Side-chain replacements in a minibinder against MsrA

The target was bacterial peptide methionine sulfoxide reductase MsrA, an enzyme that repairs oxidized methionine.

Target sequence: MKTIFLAGGCFWGVQKYFDQFDGVTGTETGYANGPDRAPSYQDVCAGTGHAETVRIDYDENIISLTTILEKYFLVIDPLSVNRQGNDRGVQYRTGIYYTCPDQLEEAKAVYDRQQEKAGQPLAVELSPLQNFFPAEAYHQKYLDRHPGGYCHIPAGYFDLNGSSKEDEKV

Its binding site combined a largely aromatic surface, formed by helices and loops, with a polar loop rich in charged side chains. A 77-residue minibinder faced this site mainly through the second of two helices.

Starting binder sequence: GPMTPAEYKRATRALKRRQERLEARVERYRARGGRRNLRLADRLEREAERVAATNRALHFRYAKQEHEEISAGLRRQ

This is the structural model for those sequences.
């Protein structure tokens, strides 16, 4: 089992997106790579410098980091600086935050392919995880409890594993 | 005061529809091109960003209210 940390805009959408994939065994929303003090959600929105980030636990025998990152690049704008969809702020910057050299090597391979495809430098951070502070309980699995809730990722990127039961509502 | 589930759903749905309409207008003005149309598109995009921020704040407020109600035993979830 391994863990990668991905910042891709509003973490409600990013968490819901990665929860759908076989081999992703757990996710947690939080605040990463900012000042080394646990912020509140309001602190981050006021510009502490933390990125909204999702911790992704995965079984590397079922899903590779390469596959996770390919799926990540499907739903982010890799050229956008401090903005994803209509969400503007330093907390909505994109980033791949690795925890060991093997992750860096694998992530760099994907990153370089994406940069070649874009024909210009990416705005996506590729850097070590410096810190991660779990977000408040009401930010965890928000779109499971509120399927029609706020999400910056287009609806077509969901149901890759077949079910949209949580999106059913009156 | 506390927001009812019906008020929450109505407000968030209205904001989402407004955001989508603004996005569509942004795309149309950008496709036309030219300095005036690009300035109009930028203005509409900033409005879409404000609408999205309002919608996120509403969802956050309701999520926090819901958590506090569960913690106090007023709602099960």
């Amino acid at each position: 089992m391994k863990t990668i940390f991905l910042a891709g805009g509003c973490f409600w959408g990013v968490q819901k997106y990665f929860d759908q994939f076989d081999g992703v065994t757990g996710t947690e929303t939080g605040y990463a790579n900012g000042p080394d003090r646990a912020p509140s959600y309001q602190d981050v929105c006021a510009g502490t410098g933390h990125a909204e980030t999702v911790r992704i636990d995965y079984d590397e025998n079922i899903i590779s980091l390469t596959t996770i990152l390919e799926k990540y690049f499907l739903v982010i704008d890799p050229l956008s600086v401090n903005r994803q969809g209509n969400d503007r702020g330093v907390q909505y910057r994109t980033g791949i935050y690795y925890t060991c050299p093997d992750q860096l090597e694998e992530a760099k391979a994907v990153y370089d392919r994406q940069q070649e495809k874009a024909g210009q430098p990416l705005a996506v951070e590729l850097s070590p995880l410096q810190n991660f502070f779990p977000a408040e309980a009401y930010h965890q699995k928000y779109l499971d409890r509120h399927p029609g809730g706020y999400c910056h990722i287009p609806a077509g990127y969901f149901d890759l594993n077949g079910s949209s039961k949580e999106d059913e509502k009156v | 005061g506390p927001m009812t589930p019906a008020e929450y759903k109505r407000a968030t749905r209205a904001l989402k529809r407004r955001q989508e309409r603004l996005e569509a207008r942004v795309e149309r003005y950008r496709a036309r091109g030219g300095r005036r149309n690009l300035r109009l598109a930028d203005r509409l995009e900033r409005e879409a960003e404000r609408v999205a921020a309002t919608n996120r704040a509403l969802h956050f407020r309701y999520a926090k209210q819901e958590h506090e109600e569960i913690s106090a035993g007023l709602r099960r979830q």

On the target, the aromatic surface included W12, Y41, Y92, Y138, Y142, H146 and Y150, while the polar loop carried R83, N86, D87 and R88. All structures and binding changes described here were computed predictions, not measurements. Each mutant was made from, and compared with, the best design so far, called the incumbent.

1. K9L/A63I changed both binder helices. K9 had only grazed target V170, while A63 had rested against target Y142. The pair was predicted to destabilize the complex severely, and no reliable binding arrangement emerged. A branched isoleucine may have been too bulky for the alanine's space, although its effect could not be separated from that of K9L.

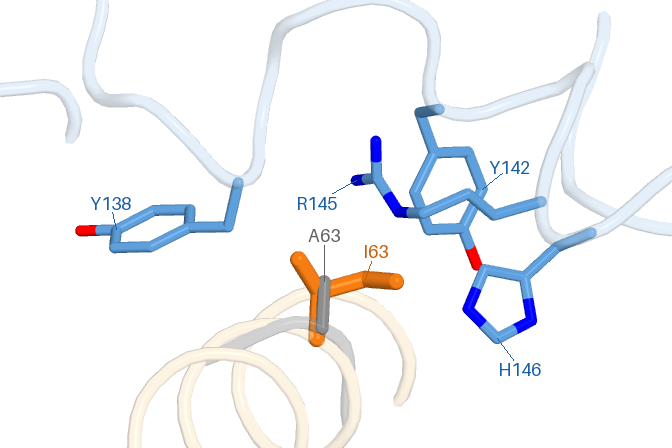
A63I laid onto the earlier pose near target Y138, Y142 and H146, with the old side chain gray, the new one orange and target residues blue. In every panel, a dashed line is a polar contact in that particular model; a bond that most other predictions lack is treated as absent in the text.

2. H59Y replaced a second-helix histidine that had touched target W12, G149 and Y150 and hydrogen-bonded to Y142 and the Y150 backbone. It was expected to reduce affinity sharply, and the binder could not be placed with confidence. Tyrosine is also aromatic, but it is longer and lacks the ring nitrogens, so it probably could not reproduce histidine's fit.

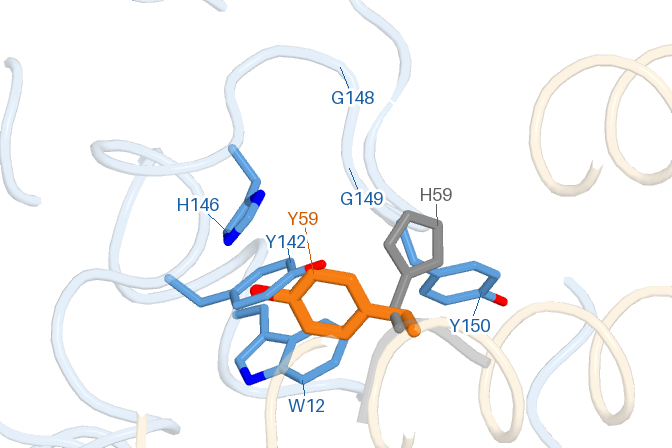
H59Y overlaid on the earlier pose, among target W12, Y142, G149 and Y150.

3. H67R altered a residue farther along the second helix, where histidine had leaned on target Y138. This mutant was predicted to be strongly deleterious, with no dependable model of its contacts. A compact ring may have suited the tyrosine surface better than a long, flexible, charged side chain. The starting design remained the incumbent.

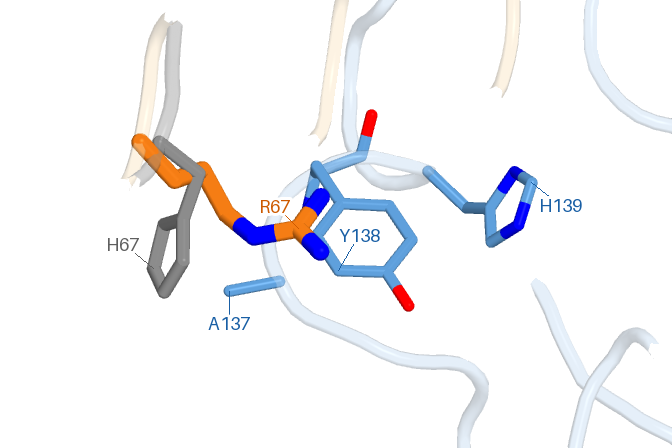
H67R overlaid on the earlier pose, beside target A137, Y138 and H139.

4. Y8F removed a first-helix hydroxyl from a residue that had hydrogen-bonded to target Y142. The replacement was expected to enhance affinity greatly and was carried forward. F8 only brushed target Y142 and H146, so the contacts did not explain the size of the gain. One possibility is that the hydrogen bond had not repaid the cost of taking the hydroxyl out of water.

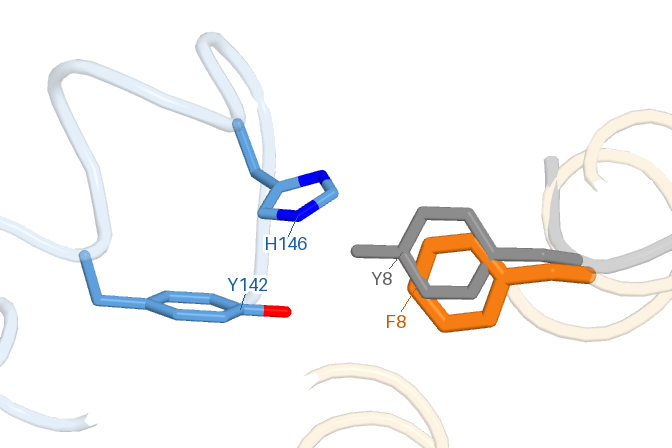
Y8F beside target Y142 and H146.

5. K16S/A52L shortened a first-helix lysine that had skimmed target G148 and enlarged a second-helix alanine nestled against target N86 and Y150. Together they were expected to hurt binding badly. The model gave no trustworthy complex. Crowding by leucine was a plausible cause, since alanine allows a helix to approach very closely, but K16S could have contributed.

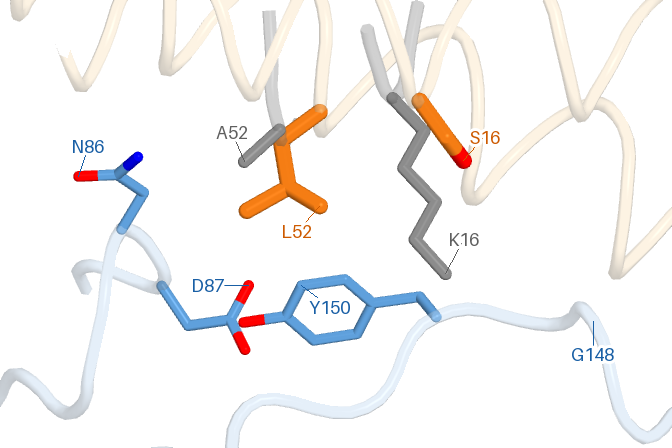
A52L and K16S with target N86, D87, G148 and Y150.

6. E49K/F60D changed two second-helix residues. E49 had formed salt bridges with target R83 and R88 and touched N86; F60 had lain against target Y41, Q42, Y138 and H139. The mutant was predicted to be highly deleterious, and its position on the target was uncertain. Lysine probably repelled the arginines, and aspartate may have been costly to bury among aromatic rings. Either could have sufficed.

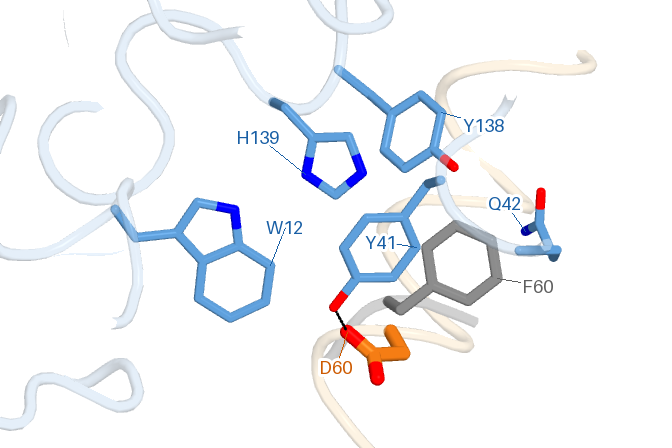
F60D among target W12, Y41, Q42, Y138 and H139.

7. F60L/E66Q put leucine at the binder phenylalanine's site and neutralized E66, which had contacted and hydrogen-bonded to target H146. The combination was expected to reduce affinity steeply, and no convincing pose was found. Both replacements look mild, but leucine lacks a flat ring and glutamine a negative charge. Which difference mattered remained unresolved.

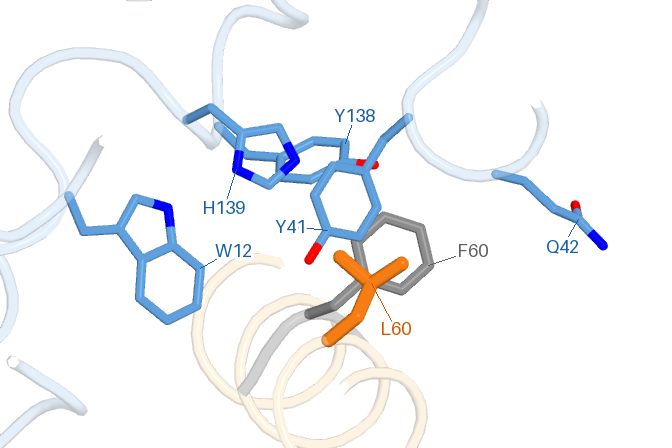
F60L among target W12, Y41, Q42, Y138 and H139.

8. F60A/S71Q removed the ring that had met target Y41, Q42, Y138 and H139, and lengthened a second-helix serine with no lasting target contact. This mutant was predicted to stabilize the complex and became the incumbent. A60 settled against target W12 and Y41, while Q71 found no steady partner. A methyl group may have let the helix seat more comfortably than a ring or a forked side chain did, though neither replacement was tested alone.

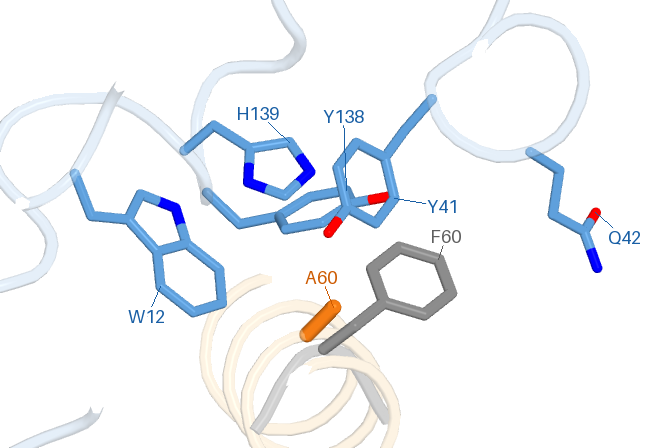
F60A with target W12, Y41, Q42, Y138 and H139.

9. E23T/E69Q removed two negative charges from the binder. E23, in the first helix, had hydrogen-bonded to target N86, whereas E69, in the second, had no persistent contact. The pair was predicted to be neutral and was not kept. T23 preserved the hydrogen bond, and binder Q19 added one to the same asparagine. An uncharged polar partner apparently served about as well there.

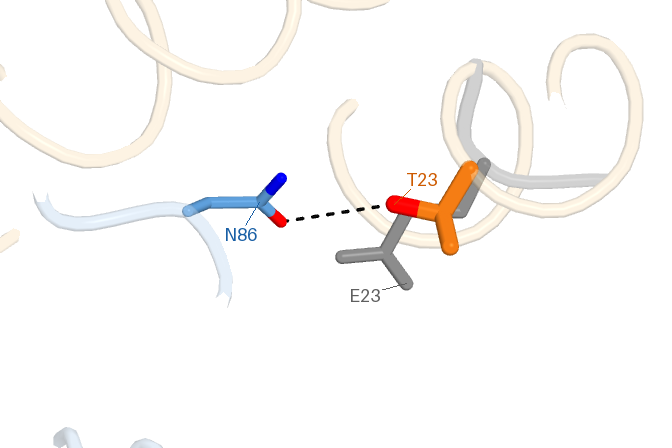
E23T beside target N86.

10. E45D/R46Q altered neighbors on the second helix. E45 had lain against target R83 in a salt bridge, and R46 had sat near the similarly charged target R88. Affinity was expected to stay about the same, so the incumbent stood. D45 retained the bridge and Q46 made no regular contact; binder R56 gained contact with target W12, while binder E49 lost touch with target N86. Any relief from repulsion was presumably small or offset.

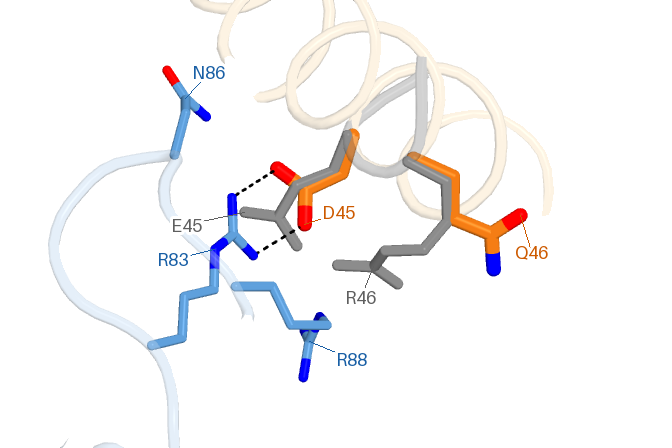
E45D and R46Q facing target R83, N86 and R88.

11. E49D/H59L shortened the glutamate bridging target R83 and R88 and replaced the histidine lodged among target W12, Y142, G149 and Y150. The mutant was predicted to destabilize the complex greatly. D49 kept both salt bridges but packed less extensively. L59 touched target W12, Y150 and V170, without the hydrogen bond to Y142. Binder E45 and A52 also lost packing, suggesting that the interface had loosened even with its charges still paired.

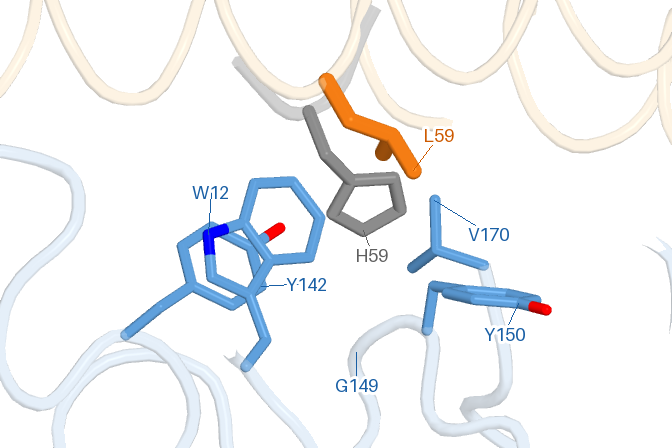
H59L with target W12, Y142, G149, Y150 and V170.

12. A48Q/K64V changed second-helix residues that had lightly touched target N86 and rested on target Y138, respectively. It was expected neither to help nor to hurt, and was set aside. Q48 fitted against that asparagine, and V64 kept the tyrosine contact, suggesting that lysine's charge was dispensable. Binder H59 gained hydrogen bonding while binder E23 and R56 lost some, and these shifts may have cancelled.

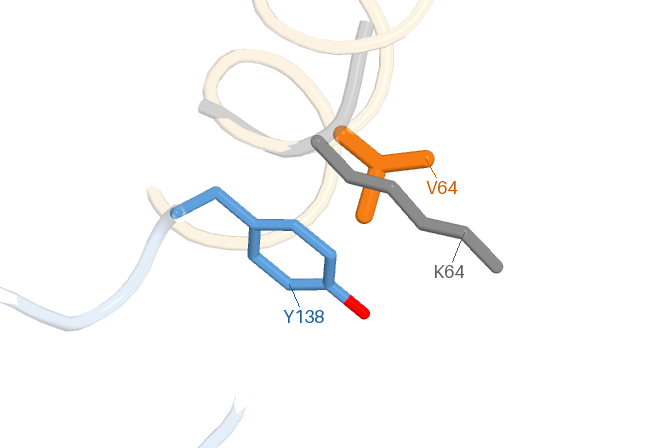
K64V beside target Y138.

13. A52F, on its own, placed a large ring where the binder's alanine had met target N86 and Y150. The replacement was predicted to be severely deleterious, leaving no credible bound arrangement. This supported the crowding explanation from mutant 5: the space probably held little more than a methyl group.

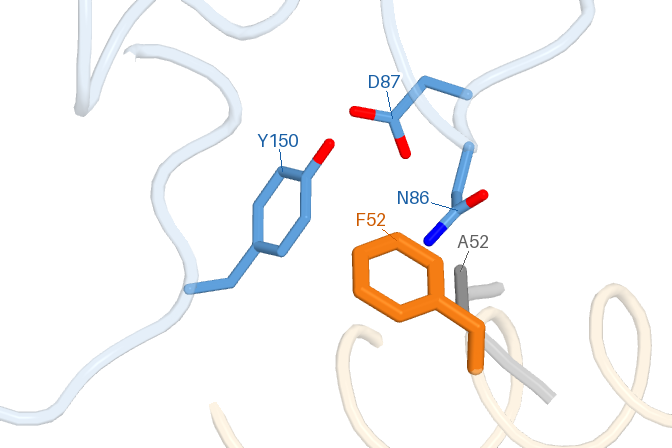
A52F near target N86, D87 and Y150.

14. E45Q neutralized the binder glutamate paired with target R83. The change was predicted to be neutral and was not retained. Q45 hydrogen-bonded to target N86 instead, and binder E49 lost its packing against target R83 while keeping its salt bridges. The bridge from position 45 thus seemed expendable, perhaps because E49 still balanced the arginine's charge.

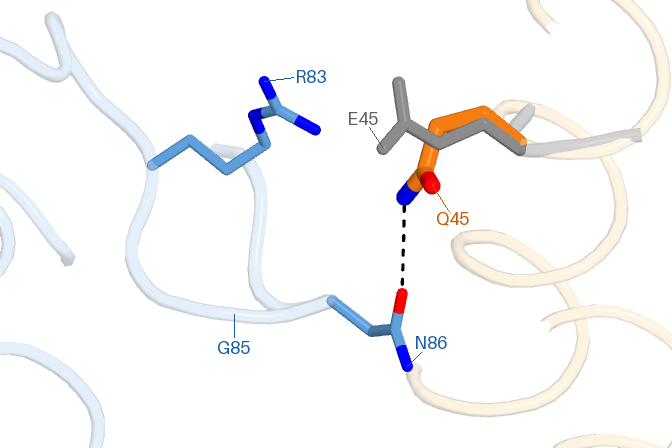
E45Q near target R83, G85 and N86.

15. A48Y/E49Y brought two rings to the target's polar loop, where binder A48 had grazed N86 and binder E49 had paired with R83 and R88. The mutant was expected to hurt binding greatly. Y48 hydrogen-bonded to target N86, and Y49 spread over target R83, N86, D87 and R88. However, the salt bridges from position 49 vanished, and binder E23, E45 and A52 each lost an interaction. Broad contact probably could not substitute for complementary charge.

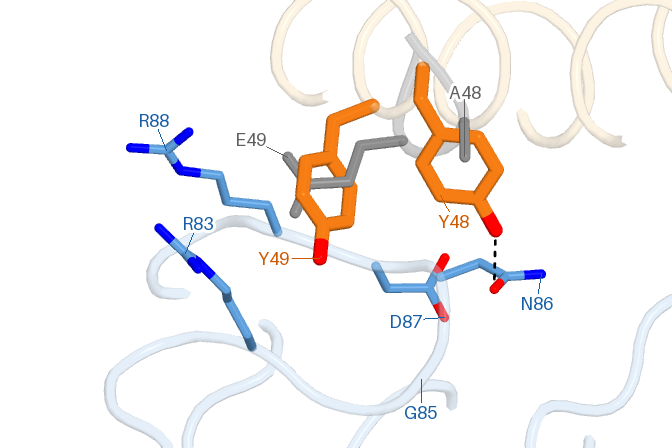
E49Y and A48Y along target R83, N86, D87 and R88.

16. A52L/R56Y enlarged the alanine beside target N86 and Y150 and replaced the arginine one turn along the helix. R56 had formed a salt bridge with target D87 and hydrogen bonds with Y92 and Y150. The pair was expected to reduce affinity drastically, and its binding geometry was unresolved. Crowding and the loss of arginine's polar network were both plausible causes.

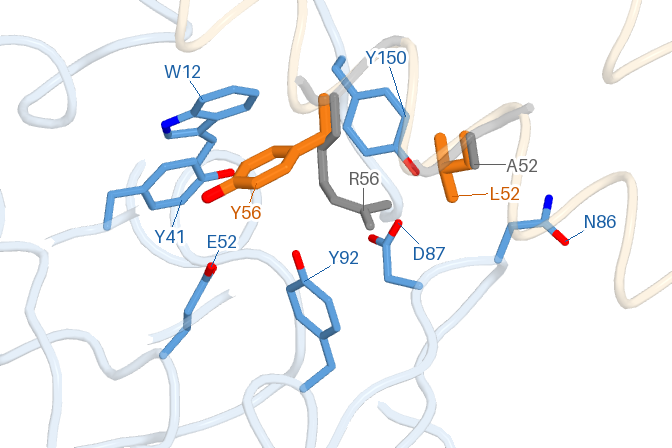
R56Y and A52L overlaid on the earlier pose, near target N86, D87, Y92 and Y150.

17. H59N substituted a small amide for the ring that had contacted target W12, G149 and Y150 and hydrogen-bonded to Y142. The prediction was a heavily destabilized complex, with no reliable placement. Asparagine can mimic some of histidine's hydrogen bonding but offers less surface. Taken with the tyrosine and leucine mutants, this suggested that the site needed size, shape and polarity together.

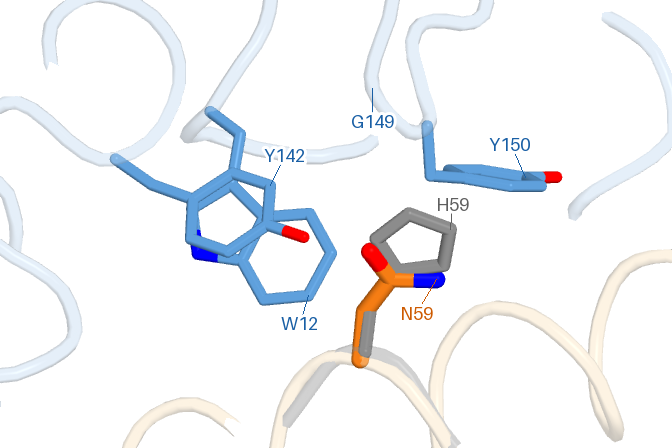
H59N overlaid on the earlier pose, among target W12, Y142, G149 and Y150.

18. R56I changed only the binder arginine that had linked target D87, Y92 and Y150. It was predicted to be strongly deleterious, and the model could not settle on a complex. A short hydrocarbon side chain can supply neither the salt bridge nor the hydrogen bonds, which likely accounted for the loss.

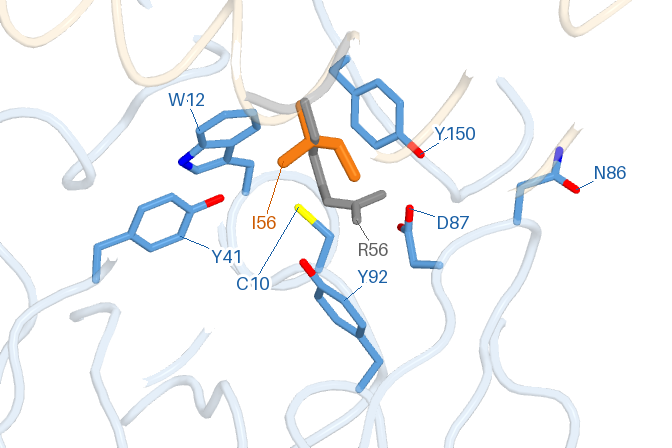
R56I overlaid on the earlier pose, near target W12, D87, Y92 and Y150.

The best design overall was mutant 8, which carried Y8F/F60A/S71Q relative to the start. It was predicted to bind far better than the starting design, with a confidently modelled interface.

Final binder sequence: GPMTPAEFKRATRALKRRQERLEARVERYRARGGRRNLRLADRLEREAERVAATNRALHARYAKQEHEEIQAGLRRQ

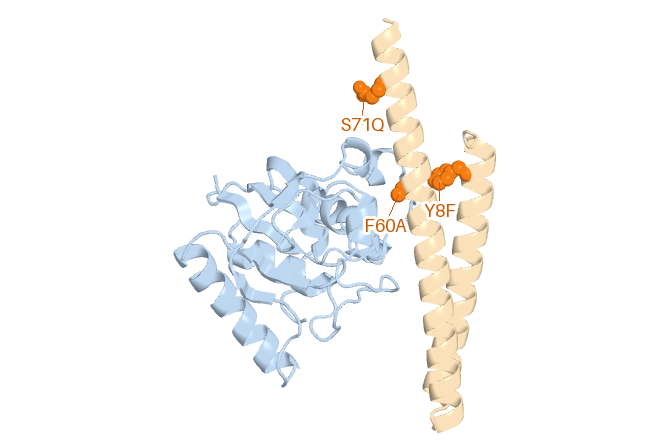
The final complex, with the target pale blue, the binder pale orange and the side chains changed by Y8F/F60A/S71Q as orange spheres.

Overall, the predictions favored a second helix that matched both parts of the site. Facing the polar loop, they favored glutamate at binder position 49 for target R83 and R88, and arginine at 56 for target D87, Y92 and Y150. On the aromatic surface, they favored histidine at binder position 59, among target W12, Y142 and Y150, and histidine over arginine at 67, against target Y138.

Between these anchors, the preferred binders had alanine at 52, 60 and 63, although the evidence for 60 and 63, like that for 49, came only from paired replacements. Phenylalanine was favored over tyrosine at binder position 8, while 23, 45, 46, 48, 64 and 69 tolerated some variation. The changes to avoid, by these predictions, were adding bulk where the helix approached the target closely, removing or reversing the charges at 49 and 56, and giving up the histidine at 59.